The starting design is a nanobody (VHH) set against a bacterial transcriptional regulator of the LysR family, possibly just one domain of it. All structures and binding outcomes here come from computation, not measurement.

Target sequence: MRFRFKVWSEIDNRPLMGPGRYRLLSSLQQTGSINAAATEVGISYRRAWAQIREMEELLGHPLVVANRGGTDGGGTRLTAEAVKLIKQYEKLSRKMDRAVSASGAMLTE

Starting nanobody, numbered sequentially rather than by an antibody scheme: QVQLVESGGALVQPGGSLRLSCAASGFLDSGYILRWYRQAPGKEREWVAGMEAGSTPASYEDSVKGRFTISRDDARNTVYLQMNSLKPEDTAVYYCNVLSTRQYWGQGTQVTVSS

Predicted complex (target, then binder):
């Protein structure tokens, strides 16, 4: 037997970010491209944008900005606010991992 | 909870091949993303290749396209990186990475490409 968890944030009883949206933003941060991030997380480009826009609507501020200039052309990067959301989610996930591990250590596998 | 252990790093001549393995222990849920990173001496860690756990296409950094292939064996909970036509600039510590509800990292395996 193994304990599992799922954690998500909400604003006004509307889901903001769970594991899927966390992975989308984390992948966008790494790749610099919404198309590449969508591919990595296994959804369409249109759906990736829809999820980003829904989060921005709930938050009232941007999560992405166009990345202008440079030798590799344009792309997309996260705002400071988006990076903070990712870090907050990861911190909570680490705490939950520890709690589940403590429960698993009390139970035989 | 998830632990990743890389293996297969070695010294190899230019033009040679290596296959790296990453054994995962612990629980990985169905939405996770598999990646390989590398870090050359004095440089920042850079992404090399990635794939989702499902049937999505793998993606690669431009300098390794056509030479490296990421793959997985779900029955053994193992990720592979097949590296062909190796060049001295591929010399690095190679890290396995899993993106799930947070990032998990292995300790790395050294690849050295030298005459």
């Amino acid at each position: 037997m193994r304990f599992r968890f799922k954690v998500w944030s909400e604003i006004d009883n509307r889901p903001l970010m769970g594991p899927g949206r966390y992975r989308l933003l984390s992948s966008l941060q790494q790749t610099g491209s919404i198309n590449a991030a969508a591919t990595e997380v296994g959804i369409s480009y249109r759906r990736a944008w829809a999820q980003i826009r829904e989060m921005e609507e709930l938050l009232g501020h941007p999560l992405v900005v166009a990345n202008r200039g440079g030798t590799d052309g344009g792309g997309t990067r996260l705002t400071a606010e988006a990076v903070k959301l990712i870090k907050q989610y990861e911190k909570l996930s680490r705490k939950m991992d520890r709690a589940v591990s403590a429960s698993g250590a009390m139970l035989t596998e | 909870q998830v632990q990743l252990v890389e293996s297969g790093g070695a010294l190899v001549q230019p033009g040679g091949s290596l296959r790296l393995s990453c054994a995962a222990s612990g629980f990985l849920d169905s939405g996770y993303i598999l990646r390989w990173y590398r870090q050359a001496p004095g440089k920042e860690r850079e992404w090399v290749a990635g794939m989702e756990a499902g049937s999505t296409p793998a993606s690669y950094e431009d300098s390794v396209k056509g030479r490296f292939t990421i793959s997985r064996d779900d029955a053994r909970n193992t990720v592979y990186l097949q590296m062909n036509s190796l060049k001295p600039e591929d010399t690095a510590v190679y890290y396995c990475n899993v993106l799930s509800t947070r990032q998990y990292w292995g300790q790395g395996t050294q690849v050295t490409v030298s005459s």

The binder lies across a largely helical surface. In CDR1, Phe27 rests on target Arg2 and Arg4, Ile33 sits against target Arg23, Glu40 and Val41, and Arg35 forms a salt bridge with that glutamate. Framework residues Tyr37 and Trp47 meet target Gln30. In CDR3, Leu99 covers target Tyr22, Arg23 and Ser26, while Thr101, Arg102 and Tyr104 reach the target helix bearing Ser93 and Asp97.

Engineered into the starting design, Leu99→Ser/Ser100→Gly is predicted to loosen binding. Leu99 supplies nonpolar bulk against the target, and the backbone of Ser100 hydrogen-bonds to target Arg23. The variant cannot be placed reliably, so its contacts are unknown, but less bulk and a floppier loop could both be costly.

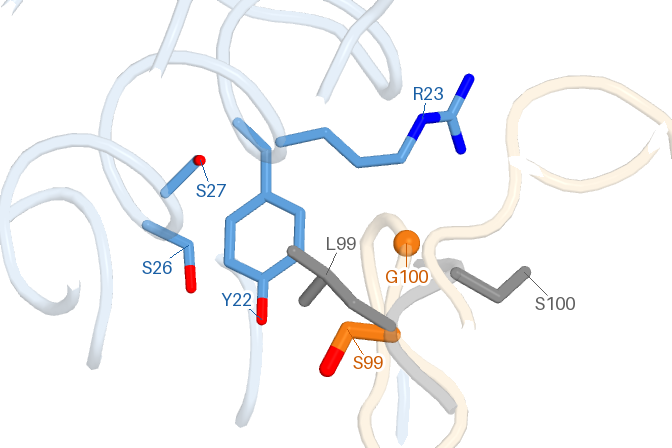
Leu99→Ser/Ser100→Gly laid onto the earlier pose near target Tyr22, Arg23 and Ser26, with old side chains gray, new ones orange and target residues blue. Dashes in these pictures mark polar contacts in a single prediction; some don't hold up in repeat predictions, and the text doesn't count them.

For Gly31→Asp/Arg35→Asn/Leu99→Met, predicted affinity is compromised. Again no dependable pose emerges. Short, neutral asparagine cannot reproduce the salt bridge from Arg35 to target Glu40, a plausible cost, although the other mutations may contribute.

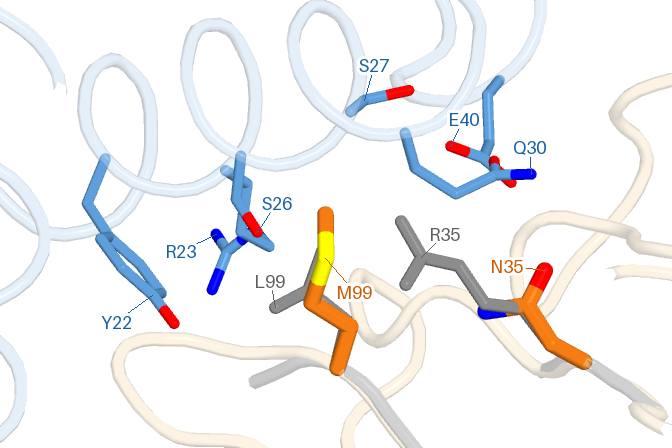
Leu99→Met and Arg35→Asn laid onto the earlier pose near target Tyr22, Arg23 and Glu40.

Introduced into the starting design, Phe27→Tyr/Gly31→Glu/Glu52→Gln produces a large predicted gain in binding. Glu31 keeps glycine's backbone hydrogen bond to target Arg23 and adds a salt bridge to it. Where Glu52 only grazes target Glu40, Val41 and Gly42, Gln52 nestles against Val41 and hydrogen-bonds to its backbone. Tyr27 stays on target Arg4 but leaves Arg2. Adding an acid beside an arginine and removing one beside a glutamate both make electrostatic sense, though their shares cannot be separated. This becomes the best design so far.

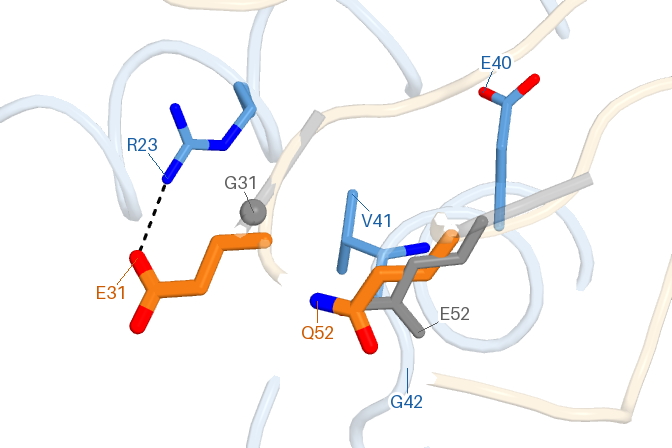
Glu52→Gln and Gly31→Glu with target Arg23, Glu40 and Val41.

Asp29→Ser/Thr101→Tyr, compared with the best design so far, gives looser predicted binding. Ser29 gives up the aspartate's salt bridge to target Arg4. Tyr101 reaches target Phe5 but loses threonine's contact with Tyr89 and its side-chain hydrogen bond to Ser93. The added aromatic contact apparently does not repay these losses.

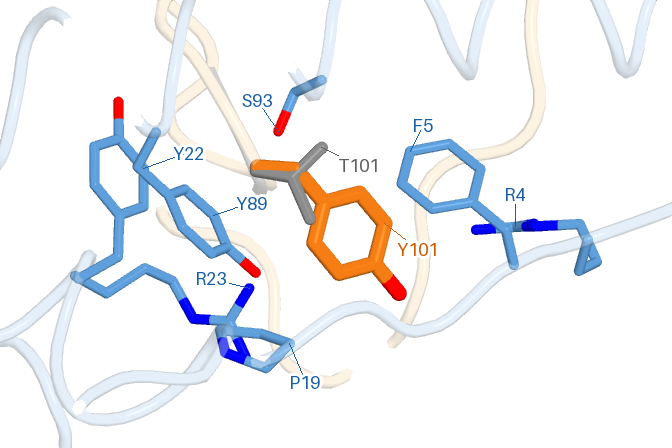
Thr101→Tyr among target Phe5, Pro19, Tyr89 and Ser93.

Engineered into the same design, Tyr32→Phe/Ser100→Asn is expected to weaken binding. Phe32 loses tyrosine's faint contact with target Arg4 and Arg23, and Asn100 bonds to Arg23 through its side chain in place of the backbone. Binder Arg102 slips off target Ser93, but hydrogen bonds appear elsewhere, so the contacts do not clearly explain the result.

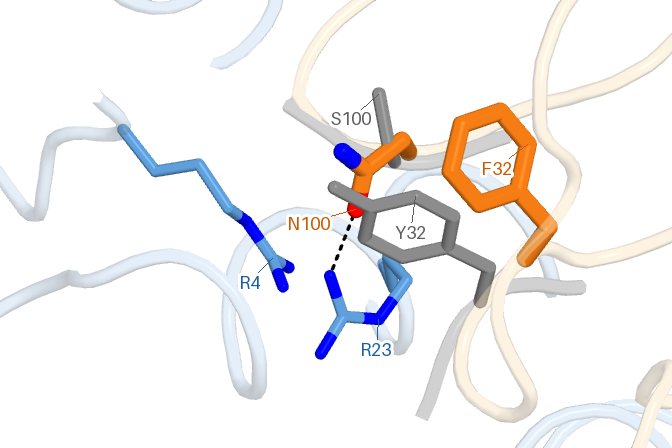
Ser100→Asn and Tyr32→Phe near target Arg4 and Arg23.

With Ile33→Tyr/Arg35→Tyr/Ser59→Asn, predicted affinity is severely compromised, and the pose becomes uncertain. Ile33 and Arg35 both engage target Glu40, whereas Ser59 merely brushes target Thr39. The aromatic rings may crowd this patch, and neither replaces arginine's charge.

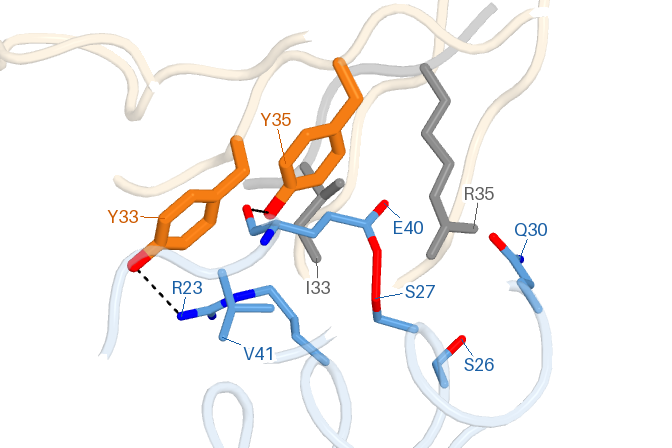
Ile33→Tyr and Arg35→Tyr near target Gln30, Glu40 and Val41.

Introduced into the best design so far, Gln52→Phe/Arg102→Lys produces a large predicted loss, with no trustworthy placement. Phenylalanine has no side-chain donor for the backbone of target Val41. Lysine keeps the charge that pairs with target Asp97, but lacks arginine's flat end group and may lie less well along that helix.

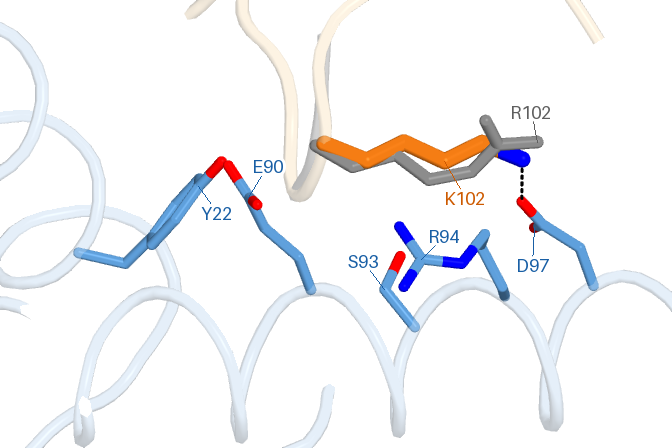
Arg102→Lys beside target Glu90, Ser93, Arg94 and Asp97.

Gln52→Tyr/Leu99→Trp/Tyr104→His, against the same design, gives much looser modelled binding. The resulting arrangement is unclear. Large rings replace side chains already fitted against target Val41 and Tyr22, and the shorter histidine may miss Tyr104's hydrogen bond to target Asp97.

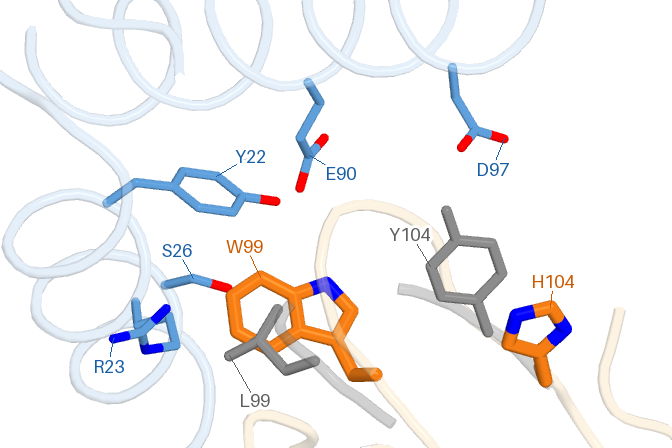
Leu99→Trp and Tyr104→His near target Tyr22, Arg23 and Asp97.

Engineered into the best design so far, Ile33→Asp/Gly50→Asn/Gln103→Tyr is predicted to loosen binding sharply. Gly50 and Gln103 make only glancing contacts, but Ile33 sits directly on target Glu40 and Val41. An aspartate there could repel the glutamate while sacrificing nonpolar contact, though without a credible pose this remains conjecture.

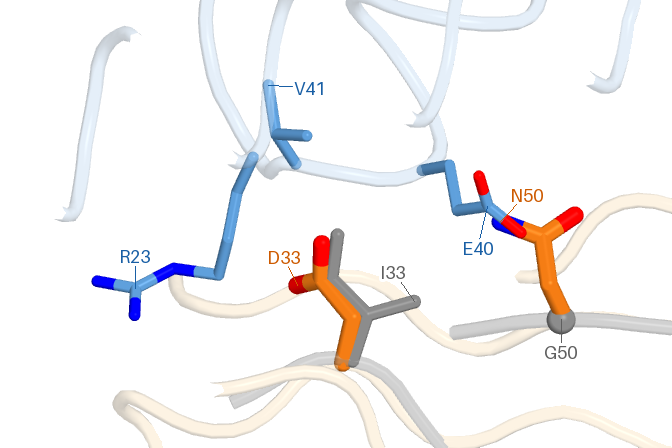
Ile33→Asp and Gly50→Asn laid onto the earlier pose near target Glu40 and Val41.

For Ile33→Tyr/Gln52→Arg/Ala58→Tyr, expected affinity falls steeply, and the complex is poorly defined. Ala58 has no lasting target contact to lose. Positions 33 and 52 both meet target Val41, so enlarging them together may overfill that space.

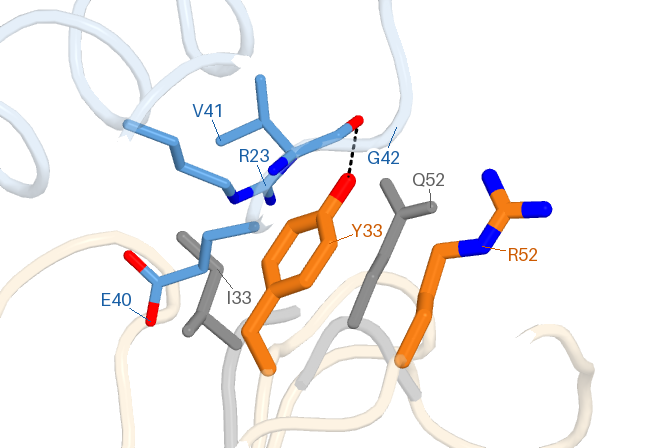
Ile33→Tyr and Gln52→Arg around target Glu40, Val41 and Gly42.

Introduced alone, Tyr32→Asp produces essentially no net change in predicted binding. Tyrosine skims target Arg4 and Arg23, while aspartate skims only Arg23 and forms no salt bridge. Binder Thr101 also loses contact with target Tyr89. The ring at position 32 seems dispensable, but the mutation is not carried forward.

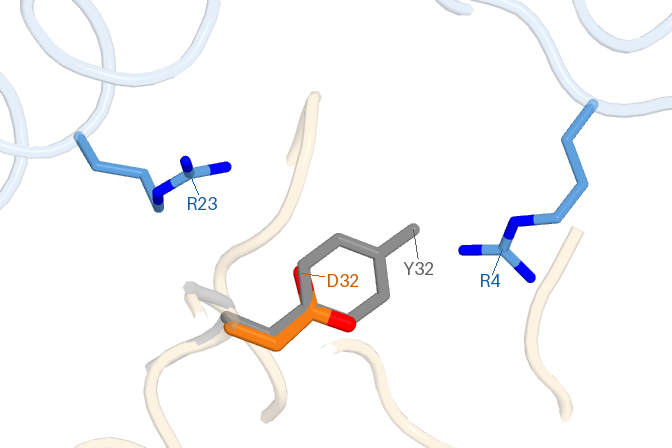
Tyr32→Asp near target Arg4 and Arg23.

Tyr32→Asp/Ile33→Thr/Leu99→Phe, compared with the best design so far, gives far weaker predicted binding and no settled pose. Because Asp32 is tolerated alone, suspicion falls on the others. Threonine offers less nonpolar surface to target Val41, and rigid phenylalanine may fit poorly against target Tyr22 and Arg23.

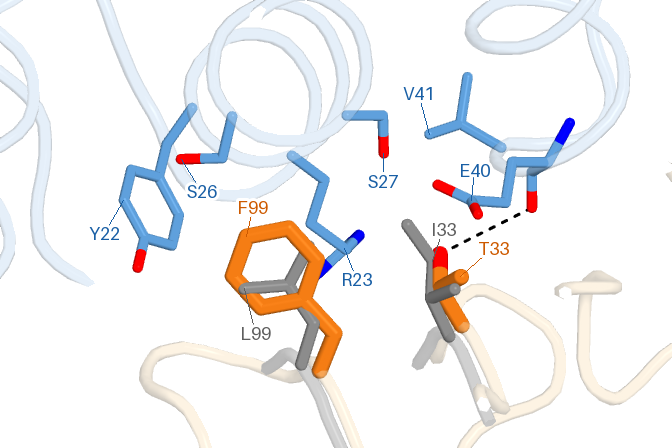
Leu99→Phe and Ile33→Thr near target Tyr22, Arg23, Glu40 and Val41.

Engineered into the best design so far, Gln52→Lys/Thr101→Gln/Arg102→His is predicted to tighten binding. Gln101 reaches farther than threonine, trading the side-chain bond to target Ser93 for hydrogen bonds to Tyr89 and the backbone of Phe5 and Val7. An amide suits exposed backbone because it both donates and accepts. His102 stays along the helix, replacing the salt bridge to target Asp97 with a hydrogen bond, and binder Gln103 now bonds to target Glu90. Lys52, however, loses the bond to target Val41, and binder Glu31 loses its salt bridge. The CDR3 changes probably outweigh those losses, and all three mutations are carried forward.

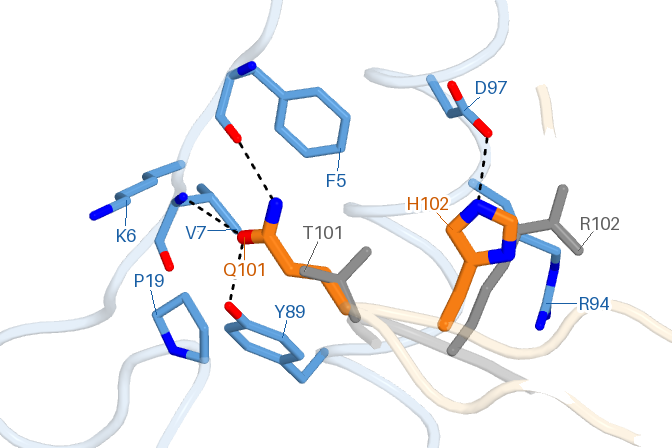
Thr101→Gln and Arg102→His with target Phe5, Val7, Tyr89 and Asp97.

With Gly50→Leu/Ala58→Met added, predicted affinity is reduced. Met58, like alanine, finds no stable partner. Leu50 presses on target Glu40, which glycine only approaches, while binder Ile33 loses contact with that residue. Leucine may be displacing a useful neighbor, even though binder Lys52 gains a hold on target Val41.

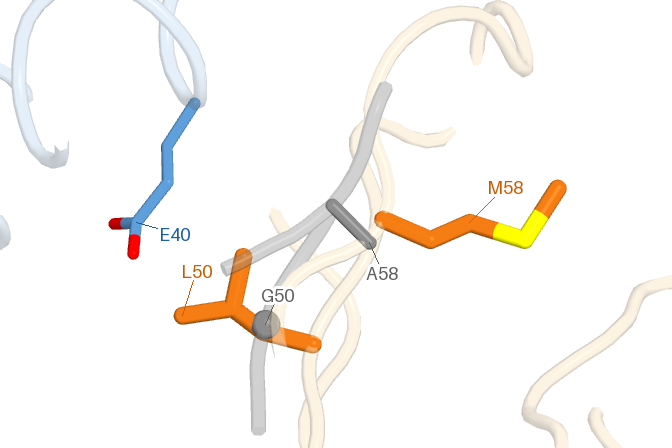
Gly50→Leu and Ala58→Met, shown with target Glu40.

Introduced into the best design so far, Tyr32→Glu/Gln103→Gly produces a predicted gain. The local contacts do not explain it: Glu32 hardly meets target Arg23, and Gly103 forfeits the hydrogen bond to target Glu90. Elsewhere, binder Arg35 and Trp47 gain contacts with target Glu40, and Lys52 with Val41, while Leu99 leaves target Ser26. The binder may be settling differently. Both mutations are kept.

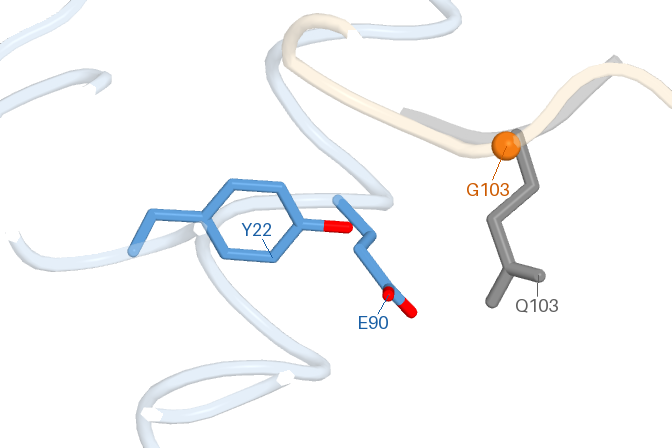
Gln103→Gly near target Tyr22 and Glu90.

Lys52→Gln, compared with this new best design, gives tighter predicted binding. Both residues touch target Val41 and bond backbone-to-backbone with Glu40, but glutamine also hydrogen-bonds to the Val41 backbone and contacts Gly42. The salt bridge from binder Glu31 to target Arg23 returns too. This lone mutation isolates a preference for glutamine, probably because its amide fits that stretch of backbone, and it is retained.

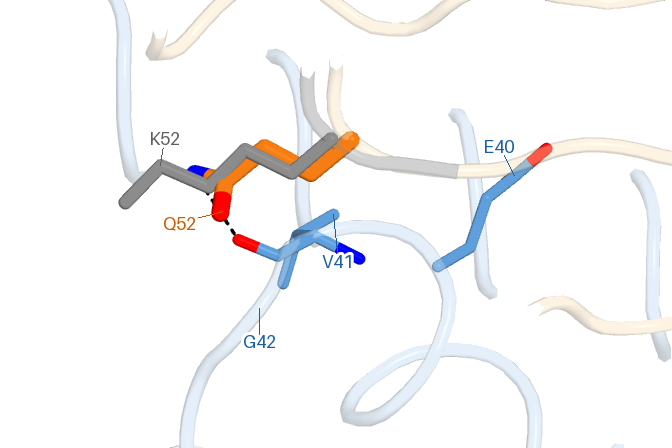
Lys52→Gln with target Glu40, Val41 and Gly42.

Engineered into the best design so far, Ile33→Met/Gly50→Thr is predicted to loosen binding greatly, leaving the pose unresolved. Methionine is nonpolar but lacks the compact, branched shape that isoleucine sets against target Arg23, Glu40 and Val41. Threonine also adds bulk beside that glutamate, and either change could disturb the fit.

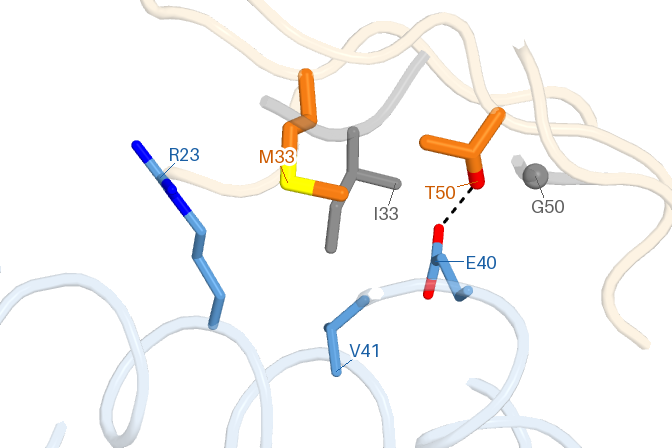
Ile33→Met and Gly50→Thr near target Arg23, Glu40 and Val41.

The best design overall carries Phe27→Tyr/Gly31→Glu/Tyr32→Glu/Glu52→Gln/Thr101→Gln/Arg102→His/Gln103→Gly. It is predicted to bind far better than the start, with a confidently modelled interface.

Final sequence: QVQLVESGGALVQPGGSLRLSCAASGYLDSEEILRWYRQAPGKEREWVAGMQAGSTPASYEDSVKGRFTISRDDARNTVYLQMNSLKPEDTAVYYCNVLSQHGYWGQGTQVTVSS

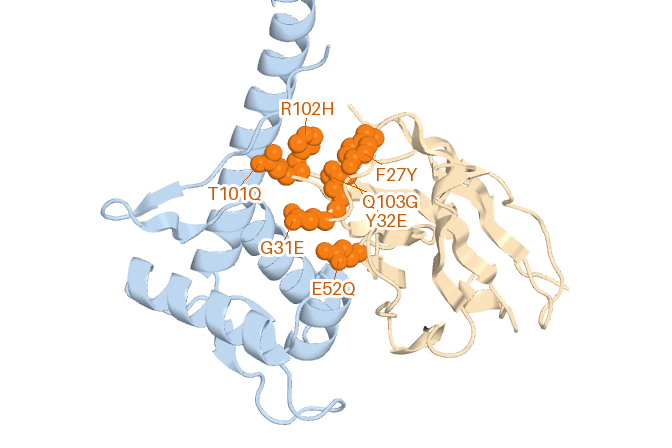
The whole final complex, with the target pale blue, the binder pale orange and side chains that differ from the start as orange spheres.

Around target Glu40 and Val41, the predictions favor a branched nonpolar Ile33, a positive Arg35 and a neutral amide at binder position 52, with room left by Gly50. Around target Arg23, they favor an acid at binder position 31, a backbone hydrogen bond from Ser100 and a medium-sized aliphatic Leu99, which also covers target Tyr22.

The favored CDR3 uses Gln101 to reach the target backbone at Phe5 and Val7, with His102 and Tyr104 hydrogen-bonding to target Asp97. Binder Tyr37 and Trp47 support the interface at target Gln30, while positions 32 and 103 appear to need no strong contact of their own.

The predictions discourage replacing Ile33, Arg35 or Leu99, adding bulk at position 50, or putting an aromatic ring at 52. Those changes appear only alongside other mutations, so they are cautions rather than isolated effects, whereas the predicted preference for glutamine over lysine at 52 rests on a direct comparison.